Interviewer: The target is a winged helix DNA-binding protein, or possibly one domain of it: MVESMGEMLERDLQCENLLECFHGLSDLDRETFRVLVDADRPLTVDELAEAVDRERTTAYRSLRRLDEAGVVDREQRSGDGGSYYHVFSPADPDEVADAMQRLLNDWYATMGTLVAEFRETYADRVEVGADTDDEPERVADDPHPAPANPE

The starting design is a 75-residue minibinder: NKYDETKKRVKKNKHLPKSLKKAFIEPVDLLKEIAERISNGDFSDELFKLFEKFEKAQIKFMKNFLSFIYLFAFS

This is the structural model for those sequences.
């Protein structure tokens, strides 16, 4: 059985939770994200706190970490009486995927820049070596006449 | 230069964690220094140390990228 990529990363890094090791996202943060994905509507902090069975401040900190990771959207809404509150929902998965694709495109461009610079450097070194191996300095007898421009 | 333009694009990329962006930028900075040393004909031990640092940095970036995908696979 071929192990998954996630299993390989965990084994190689000796981390129990790759999200925590690389991104500071805990098991609670995964549960928070899953609850938001499963909801058909944006949730308030209080609704999320109830769903994950934690205090409001703990739920809010989890939402903040997910927001900083770019995977949730925060929207301000008006309440009765003119007060404001926030609701949270998953970021548009197409927008997240587009961001990841842009990052891969940028990595490809970075490697392409390196390859282009290698090509220039290698061509320069070959040309310099050829100059130092140049044959006799006097060469006036080209065996085929260069076209005179008799025009 | 092209490395700096790429870093600017990555910094503006929304919906990515700061840790992933930093993991991208580190090997890019090393590549820039490597490329400059090669173009100046510098093939000293310092260049080989930079390649070693770059190898570790790019592996770290790829593991960081794949771990971010992990969030989606379990959501």
């Amino acid at each position: 059985m071929v192990e998954s990529m996630g299993e390989m990363l965990e084994r190689d890094l000796q981390c129990e939770n790759l999200l925590e090791c690389f991104h500071g996202l805990s098991d609670l943060d995964r549960e928070t994200f899953r609850v938001l994905v499963d909801a058909d509507r944006p949730l308030t902090v209080d609704e999320l706190a109830e769903a994950v069975d934690r205090e409001r401040t703990t739920a809010y900190r989890s939402l903040r970490r997910l927001d900083e990771a770019g995977v949730v959207d925060r929207e301000q809404r008006s309440g009765d009486g003119g007060s404001y509150y926030h609701v949270f929902s998953p970021a548009d998965p197409d927008e997240v995927a587009d961001a990841m694709q842009r990052l891969l495109n940028d990595w490809y461009a970075t490697m392409g820049t390196l390859v282009a610079e290698f090509r220039e450097t290698y061509a320069d070194r070959v040309e310099v070596g050829a100059d130092t191996d140049d044959e006799p300095e006097r060469v006036a007898d080209d065996p085929h006449p260069a076209p005179a421009n008799p025009e | 230069n092209k490395y700096d333009e790429t870093k600017k694009r990555v910094k503006k990329n929304k919906h990515l964690p700061k840790s992933l962006k930093k993991a991208f930028i580190e090997p890019v900075d090393l590549l820039k220094e490597i490329a400059e040393r090669i173009s100046n004909g510098d093939f000293s031990d310092e260049l080989f140390k930079l390649f070693e640092k770059f190898e570790k940095a790019q592996i770290k970036f790829m593991k960081n990228f794949l771990s971010f995908i992990y969030l989606f696979a379990f959501s």

How does it sit?

Designer: Every structure here, and every verdict on binding, is computed rather than measured. The binder has three helices. The first two and their connecting loop lie along a target helix bearing Ala99, Leu103, Asp106 and Trp107. The third also meets that helix and reaches the target's Phe22, His23 and Phe33. Each trial makes replacements in the incumbent, the best binder so far.

Interviewer: Binder Ala35, in helix 2, grazes target Glu117. In what direction, if any, would A35S move binding?

Designer: Predicted binding stays about level, so the incumbent remains. Serine hydrogen-bonds to Glu117, perhaps only trading away a similar bond with water.

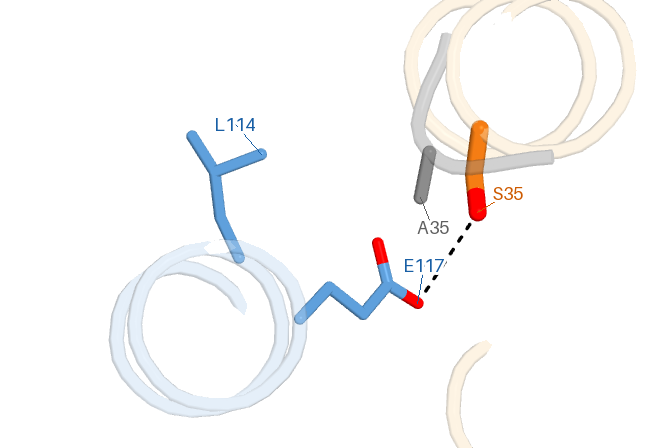
A35S, with the old side chain gray, the new one orange, and target Leu114 and Glu117 blue. Throughout, dashed lines are the polar contacts of just the one model drawn; only those that persist from model to model count as bonds in the text.

Interviewer: Binder Leu16, in the loop, rests on target Ala99, Met100 and Leu103, and binder Leu20, in helix 2, shares Leu103. What consequence does L16G/L20E have?

Designer: Predicted binding becomes far weaker, with no reliable placement. Removing one leucine and charging the other probably spoils a hydrophobic patch, though their effects can't be separated.

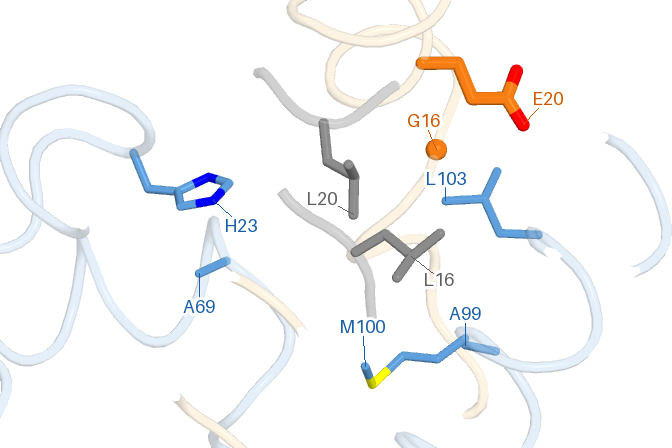
L16G/L20E overlaid on the earlier pose, with target Ala99, Met100 and Leu103.

Interviewer: Binder Phe24, in helix 2, lies against target Leu103, Asp106 and Trp107. What does F24M do to affinity?

Designer: It sharply reduces predicted affinity, and the pose becomes uncertain. Methionine is hydrophobic too, which suggests this site needs the ring's flat, rigid bulk.

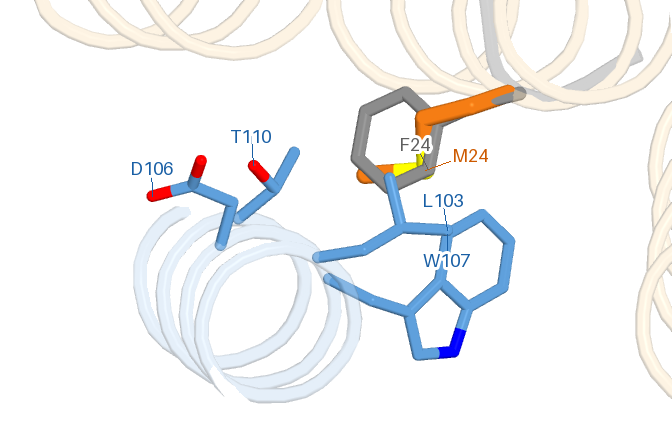
F24M beside target Leu103, Asp106 and Trp107.

Interviewer: In helix 1, binder Tyr3 meets target Thr110, Thr113 and Glu117, and binder Arg9 pairs with target Asp106. Is Y3F/R9P/F24G/G41N tolerated, given that it also replaces Phe24 and a loop glycine with no steady contact?

Designer: No, predicted affinity falls steeply and no dependable pose emerges. Losing the Phe24 ring may be enough, although proline and glycine could also destabilize their helices.

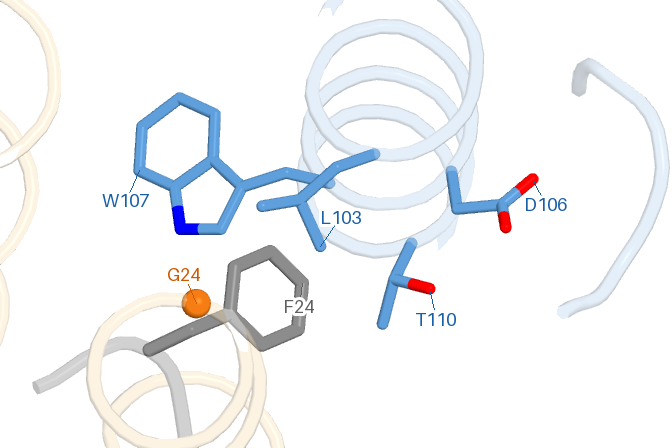
F24G beside target Leu103, Asp106 and Trp107.

Interviewer: The binder's loop residue Asn13 hydrogen-bonds to target Arg102 and the backbone of Ala99. Which way would N13E move binding?

Designer: Upward, in the prediction, and N13E is carried forward. Glutamate still lies against Ala99 and forms a salt bridge with Arg102. That charge pairing probably outweighs the lost backbone bond.

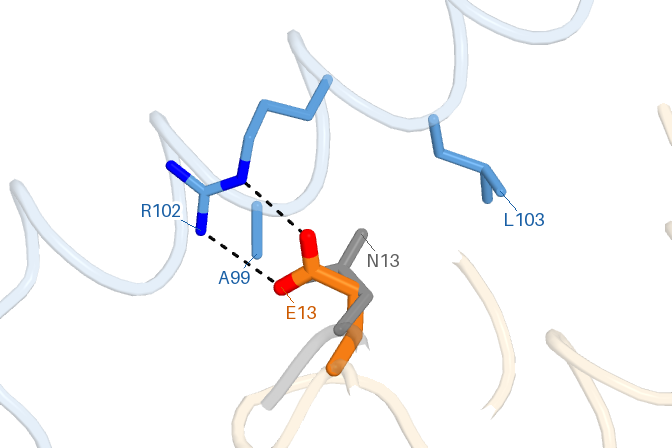
N13E beside target Ala99, Arg102 and Leu103.

Interviewer: Binder Leu71, in helix 3, nestles against target Leu19, Phe33 and Val71. What follows from L71D?

Designer: Modelled binding becomes weaker. Aspartate touches target Leu18 and Leu19 but leaves Phe33 and Val71. A short, charged side chain seems poorly suited to this greasy patch.

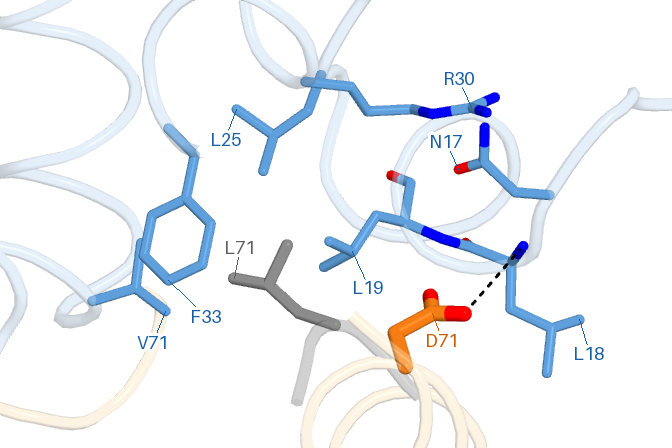
L71D among target Leu18, Leu19, Phe33 and Val71.

Interviewer: What does L71E, at that same leucine, do to affinity?

Designer: It reduces predicted affinity. Glutamate reaches target Arg30 for a salt bridge, yet also loses Phe33 and Val71. The ion pair apparently cannot repay the lost hydrophobic packing.

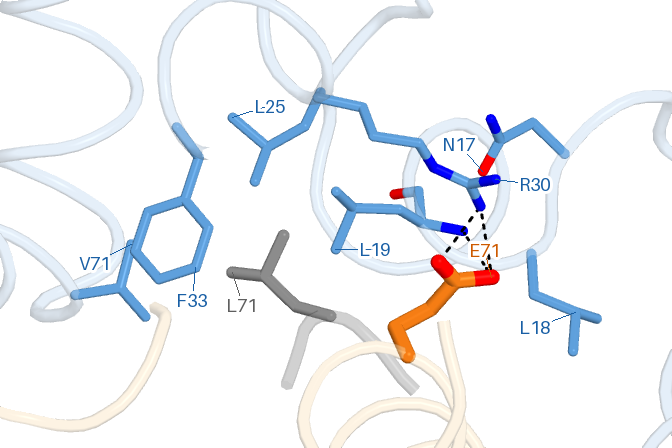
L71E among target Leu19, Arg30, Phe33 and Val71.

Interviewer: In helix 3, binder Phe61 contacts target Leu103 and Trp107, and binder Phe68 contacts target His23, Val71, Val96 and Met100. Binder Ile38 and Phe74 have no steady partners. Is I38V/F61L/F68Y/F74D tolerated?

Designer: No, computed affinity drops. Leu61 loses Leu103, and Tyr68 loses Val96. Thinner hydrophobic packing is a plausible cause, but no replacement is isolated.

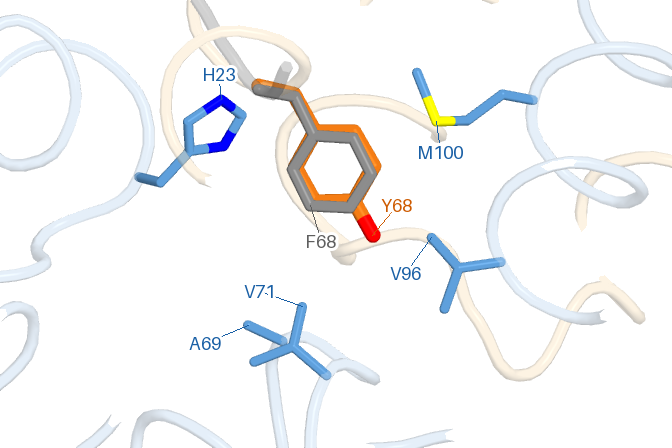
F68Y among target His23, Val71, Val96 and Met100.

Interviewer: Also in helix 3, binder Lys63 lies on target Leu9, Leu13 and Phe22 and pairs with Asp12, while binder Tyr70 touches target Gly6 and Leu18. In what direction would K63L/Y70S move binding?

Designer: Upward, as modelled, giving a new incumbent. Leu63 keeps Leu9 and Phe22 without the salt bridge, Ser70 hydrogen-bonds to target Arg30, and binder Phe74 settles against target Arg34. Leucine may suit the nonpolar surface better, or serine may let the helix end sit closer.

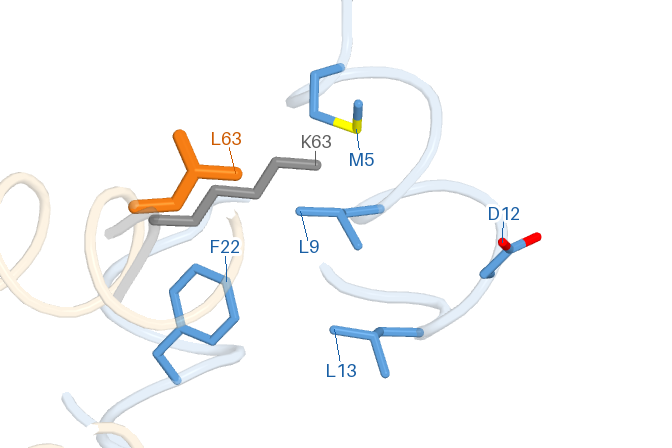
K63L beside target Leu9, Asp12, Leu13 and Phe22.

Interviewer: Binder Leu20 touches target Leu103, and binder Leu71 touches target Leu19, Arg30, Phe33 and Val71. What consequence does L20G/L71Q have?

Designer: Binding is expected to be far weaker, and the binder has no trustworthy pose. The likely cost is giving up hydrophobic anchors on separate helices at once.

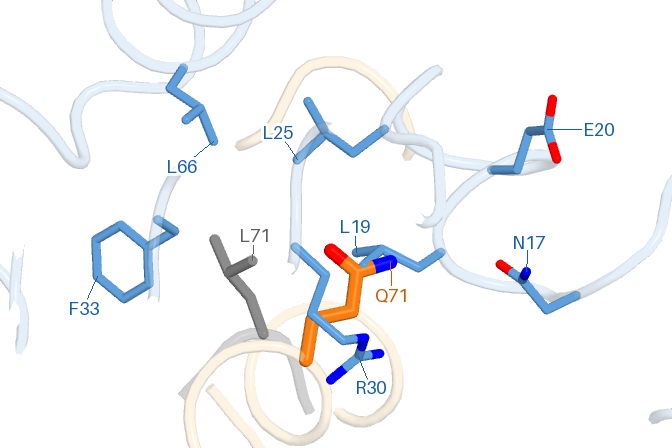
L71Q overlaid on the earlier pose, with target Leu19, Arg30 and Phe33.

Interviewer: Binder Met62, in helix 3, leans on target Trp107. What does M62F do to affinity?

Designer: It leaves predicted affinity about the same and isn't kept. Phenylalanine also leans on Trp107, apparently adding little to what methionine provides.

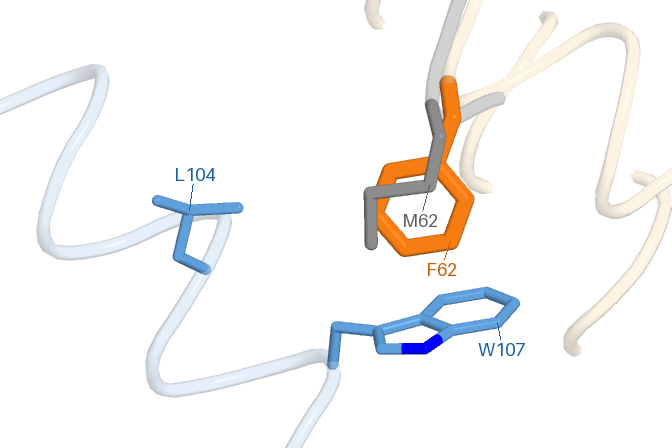
M62F beside target Leu104 and Trp107.

Interviewer: Binder Arg9 has its salt bridge to target Asp106, and binder Ala35 brushes target Leu114 and Glu117. Is R9E/A35L tolerated?

Designer: Yes, with predicted affinity essentially unchanged, so the incumbent stands. Glu9 puts a like charge near Asp106, while Leu35 rests on Glu117. The effects may cancel, or the bridge may matter little.

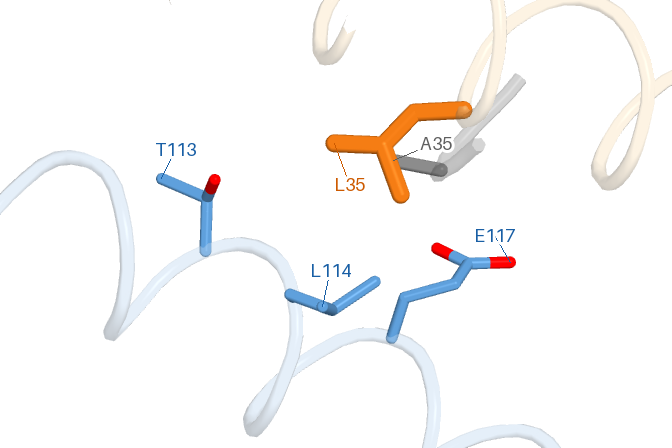
A35L beside target Thr113, Leu114 and Glu117.

Interviewer: Binder Thr6 touches target Asp106, and binder His15 meets target Gly70, Glu95 and Val96. In helix 3, Gln58 touches target Trp107, and Asn64 meets target Phe22 and His23. Which way would T6R/H15N/Q58A/N64E move binding?

Designer: Upward, by prediction, and all four are carried forward. Arg6 reaches along the target helix, hydrogen-bonding to Thr113 and the backbone of Ala109. Asn15 keeps the bond to Gly70's backbone but drops the one to Glu95, while Ala58 and Glu64 largely retain the old contacts. Binder Leu20 also gains target His23, and binder Phe51 gains target Leu114. Arginine's reach may help, but the credit belongs to the set.

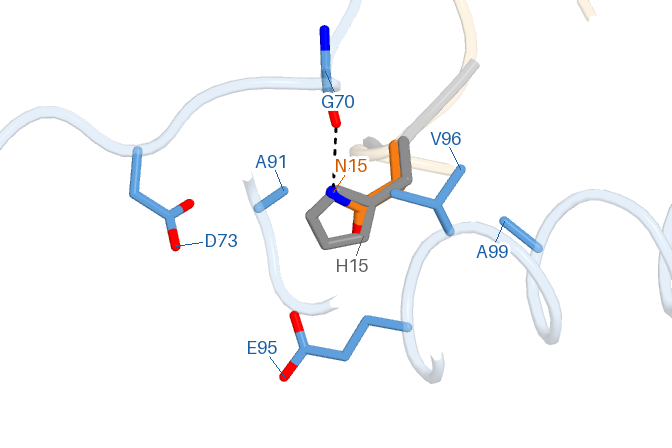
H15N beside target Gly70, Glu95 and Val96.

Interviewer: Binder Phe24 still covers target Leu103, Asp106 and Trp107, and binder Leu63 covers target Leu9 and Phe22. What follows from F24Q/L63I?

Designer: Computed binding becomes far weaker, without a settled pose. That fits the earlier losses of the Phe24 ring, although isoleucine's different branching could contribute.

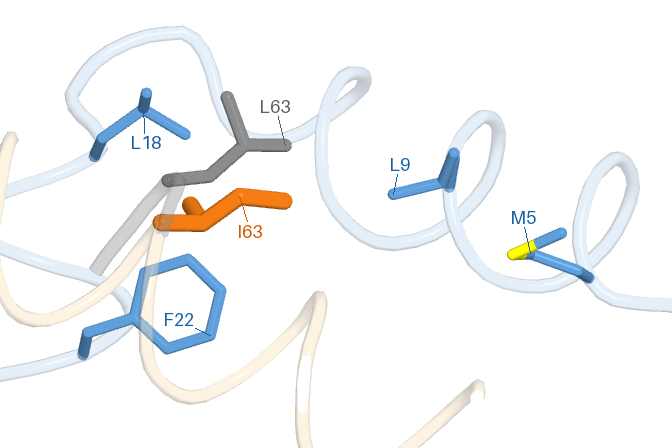
L63I beside target Leu9 and Phe22.

Interviewer: Binder Asn15 bonds to target Gly70, binder Ser19 to target Phe22 and His23, and binder Glu64 to target His23. Binder Phe51 rests on target Leu114. What does N15F/S19K/F51K/E64M do to affinity?

Designer: It greatly reduces predicted affinity. Phe15 lies against target Ala91, Glu95 and Val96 but lacks the Gly70 bond. Lys19 loses serine's hydrogen bonds, Lys51 leaves Leu114, and Met64 preserves the old contacts. Losing close polar bonds along with hydrophobic contact probably adds up.

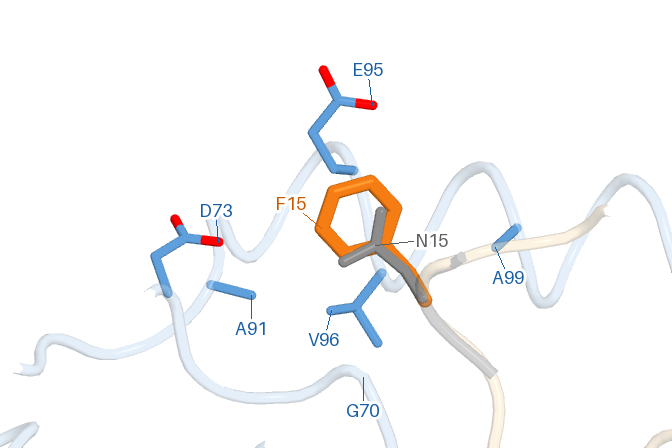
N15F beside target Gly70, Ala91, Glu95 and Val96.

Interviewer: Binder Arg6 bonds to target Ala109 and Thr113, and binder Phe65, in helix 3, sits on target Met100, Leu103 and Leu104. Is R6F/F65I tolerated?

Designer: No, much of the predicted affinity is lost, and the placement is unreliable. Phenylalanine cannot make arginine's hydrogen bonds, and isoleucine may underfill the space at 65. Either could be responsible.

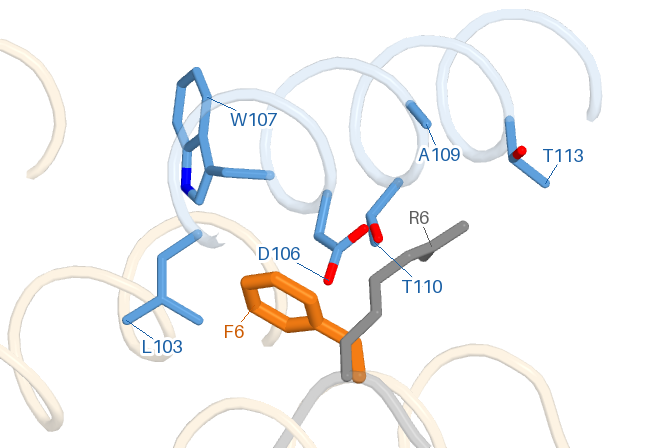
R6F beside target Asp106, Ala109 and Thr113.

Interviewer: Binder Lys14 skims target Gly70, and binder Leu20 meets target His23 and Leu103. Binder Phe51 covers target Leu114, and binder Phe68 covers target His23, Val71 and Met100. Where would K14M/L20I/F51A/F68I move binding?

Designer: Far downward, in the prediction, with no pose firm enough to read. Removing aromatic bulk while reshaping position 20 plausibly loosens the fit, even though every new side chain is nonpolar.

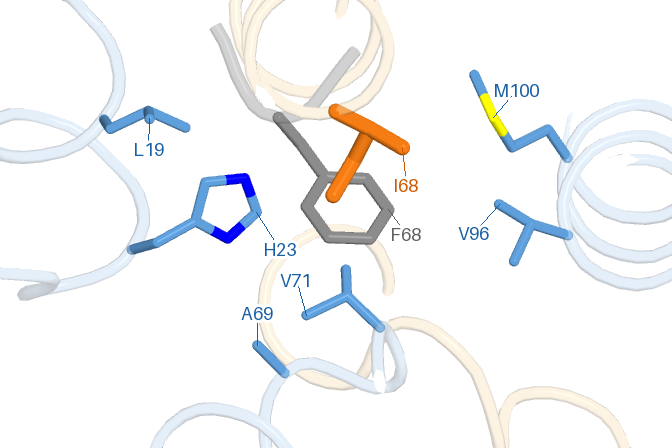
F68I among target His23, Val71 and Met100.

Interviewer: Binder Met62 touches target Trp107, and binder Leu63 touches target Leu9 and Phe22. Binder Ser67 meets target Leu18 and bonds to His23, while binder Phe74 now lies on target Phe33, Arg34 and Val37. What consequence does M62I/L63F/S67Y/F74D have?

Designer: Modelled binding becomes far weaker. Ile62 loses Trp107, and Asp74 only grazes Arg34. Phe63 trades Leu9 for target Met5, and Tyr67 bonds to the backbone of target Leu25 instead of His23. The new contacts apparently don't offset the lost ones, and the larger rings may shift the binder.

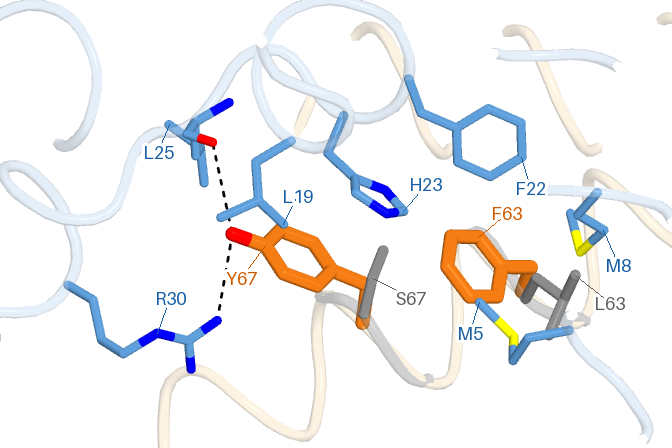
S67Y and L63F among target Met5, Phe22, His23 and Leu25.

Interviewer: Binder Leu16 rests on target Ala99, Met100 and Leu103, and binder Ile38, in helix 2, just reaches target Glu117 and Thr121. What does L16I/I38S do to affinity?

Designer: It leaves predicted affinity about where it is, and the incumbent stays. Ile16 keeps Ala99 and Leu103, while Ser38 remains peripheral. Binder Ile69 picks up the Met100 contact that position 16 loses, which may compensate.

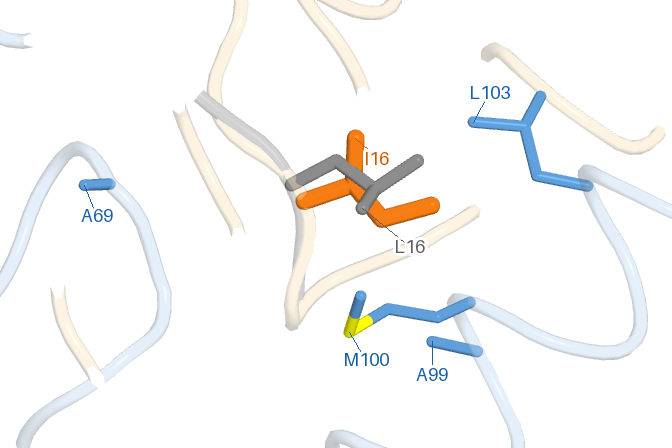
L16I beside target Ala99, Met100 and Leu103.

Interviewer: Which design is best overall?

Designer: The one carrying T6R/N13E/H15N/Q58A/K63L/N64E/Y70S, predicted to bind far better than the start: NKYDERKKRVKKEKNLPKSLKKAFIEPVDLLKEIAERISNGDFSDELFKLFEKFEKAAIKFMLEFLSFISLFAFS

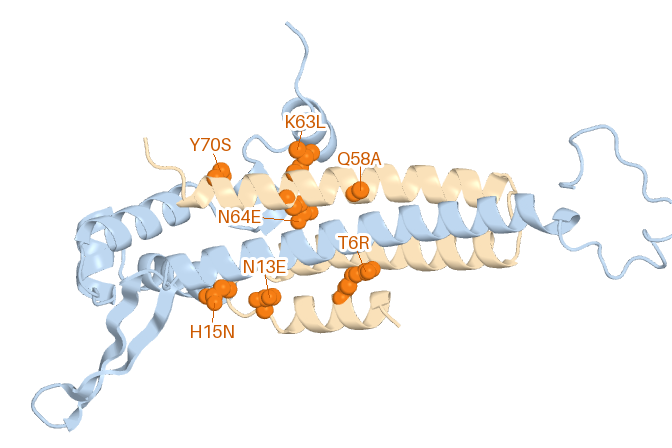
The final complex, with the target pale blue, the binder pale orange, and side chains that differ from the start as orange spheres.

Interviewer: What does this target want from a binder?

Designer: The predictions favor well-fitted hydrophobic cover over the target's Met100, Leu103 and Trp107. Binder Phe24 is the clearest case, since even methionine falls far short. Grouped replacements also support keeping binder Leu20, Phe61, Phe65 and Phe68, with leucine or isoleucine at 16. The target patch around Leu19, Phe33 and Val71 favors leucine at binder position 71, with binder Phe74 alongside.

Around those patches, they favor polar side chains matched to a partner, most clearly binder Glu13 opposite target Arg102. Binder Arg6, Asn15, Ser19, Ser67 and Ser70 supply hydrogen bonds, and binder Leu63 covers target Phe22, though none is tested alone. Binder positions 35 and 62 show some latitude.

The predictions disfavor stripping the aromatic rings, or putting glycine or a charge where a leucine anchors the interface. A new hydrogen bond or salt bridge need not improve predicted binding, especially when it costs hydrophobic packing.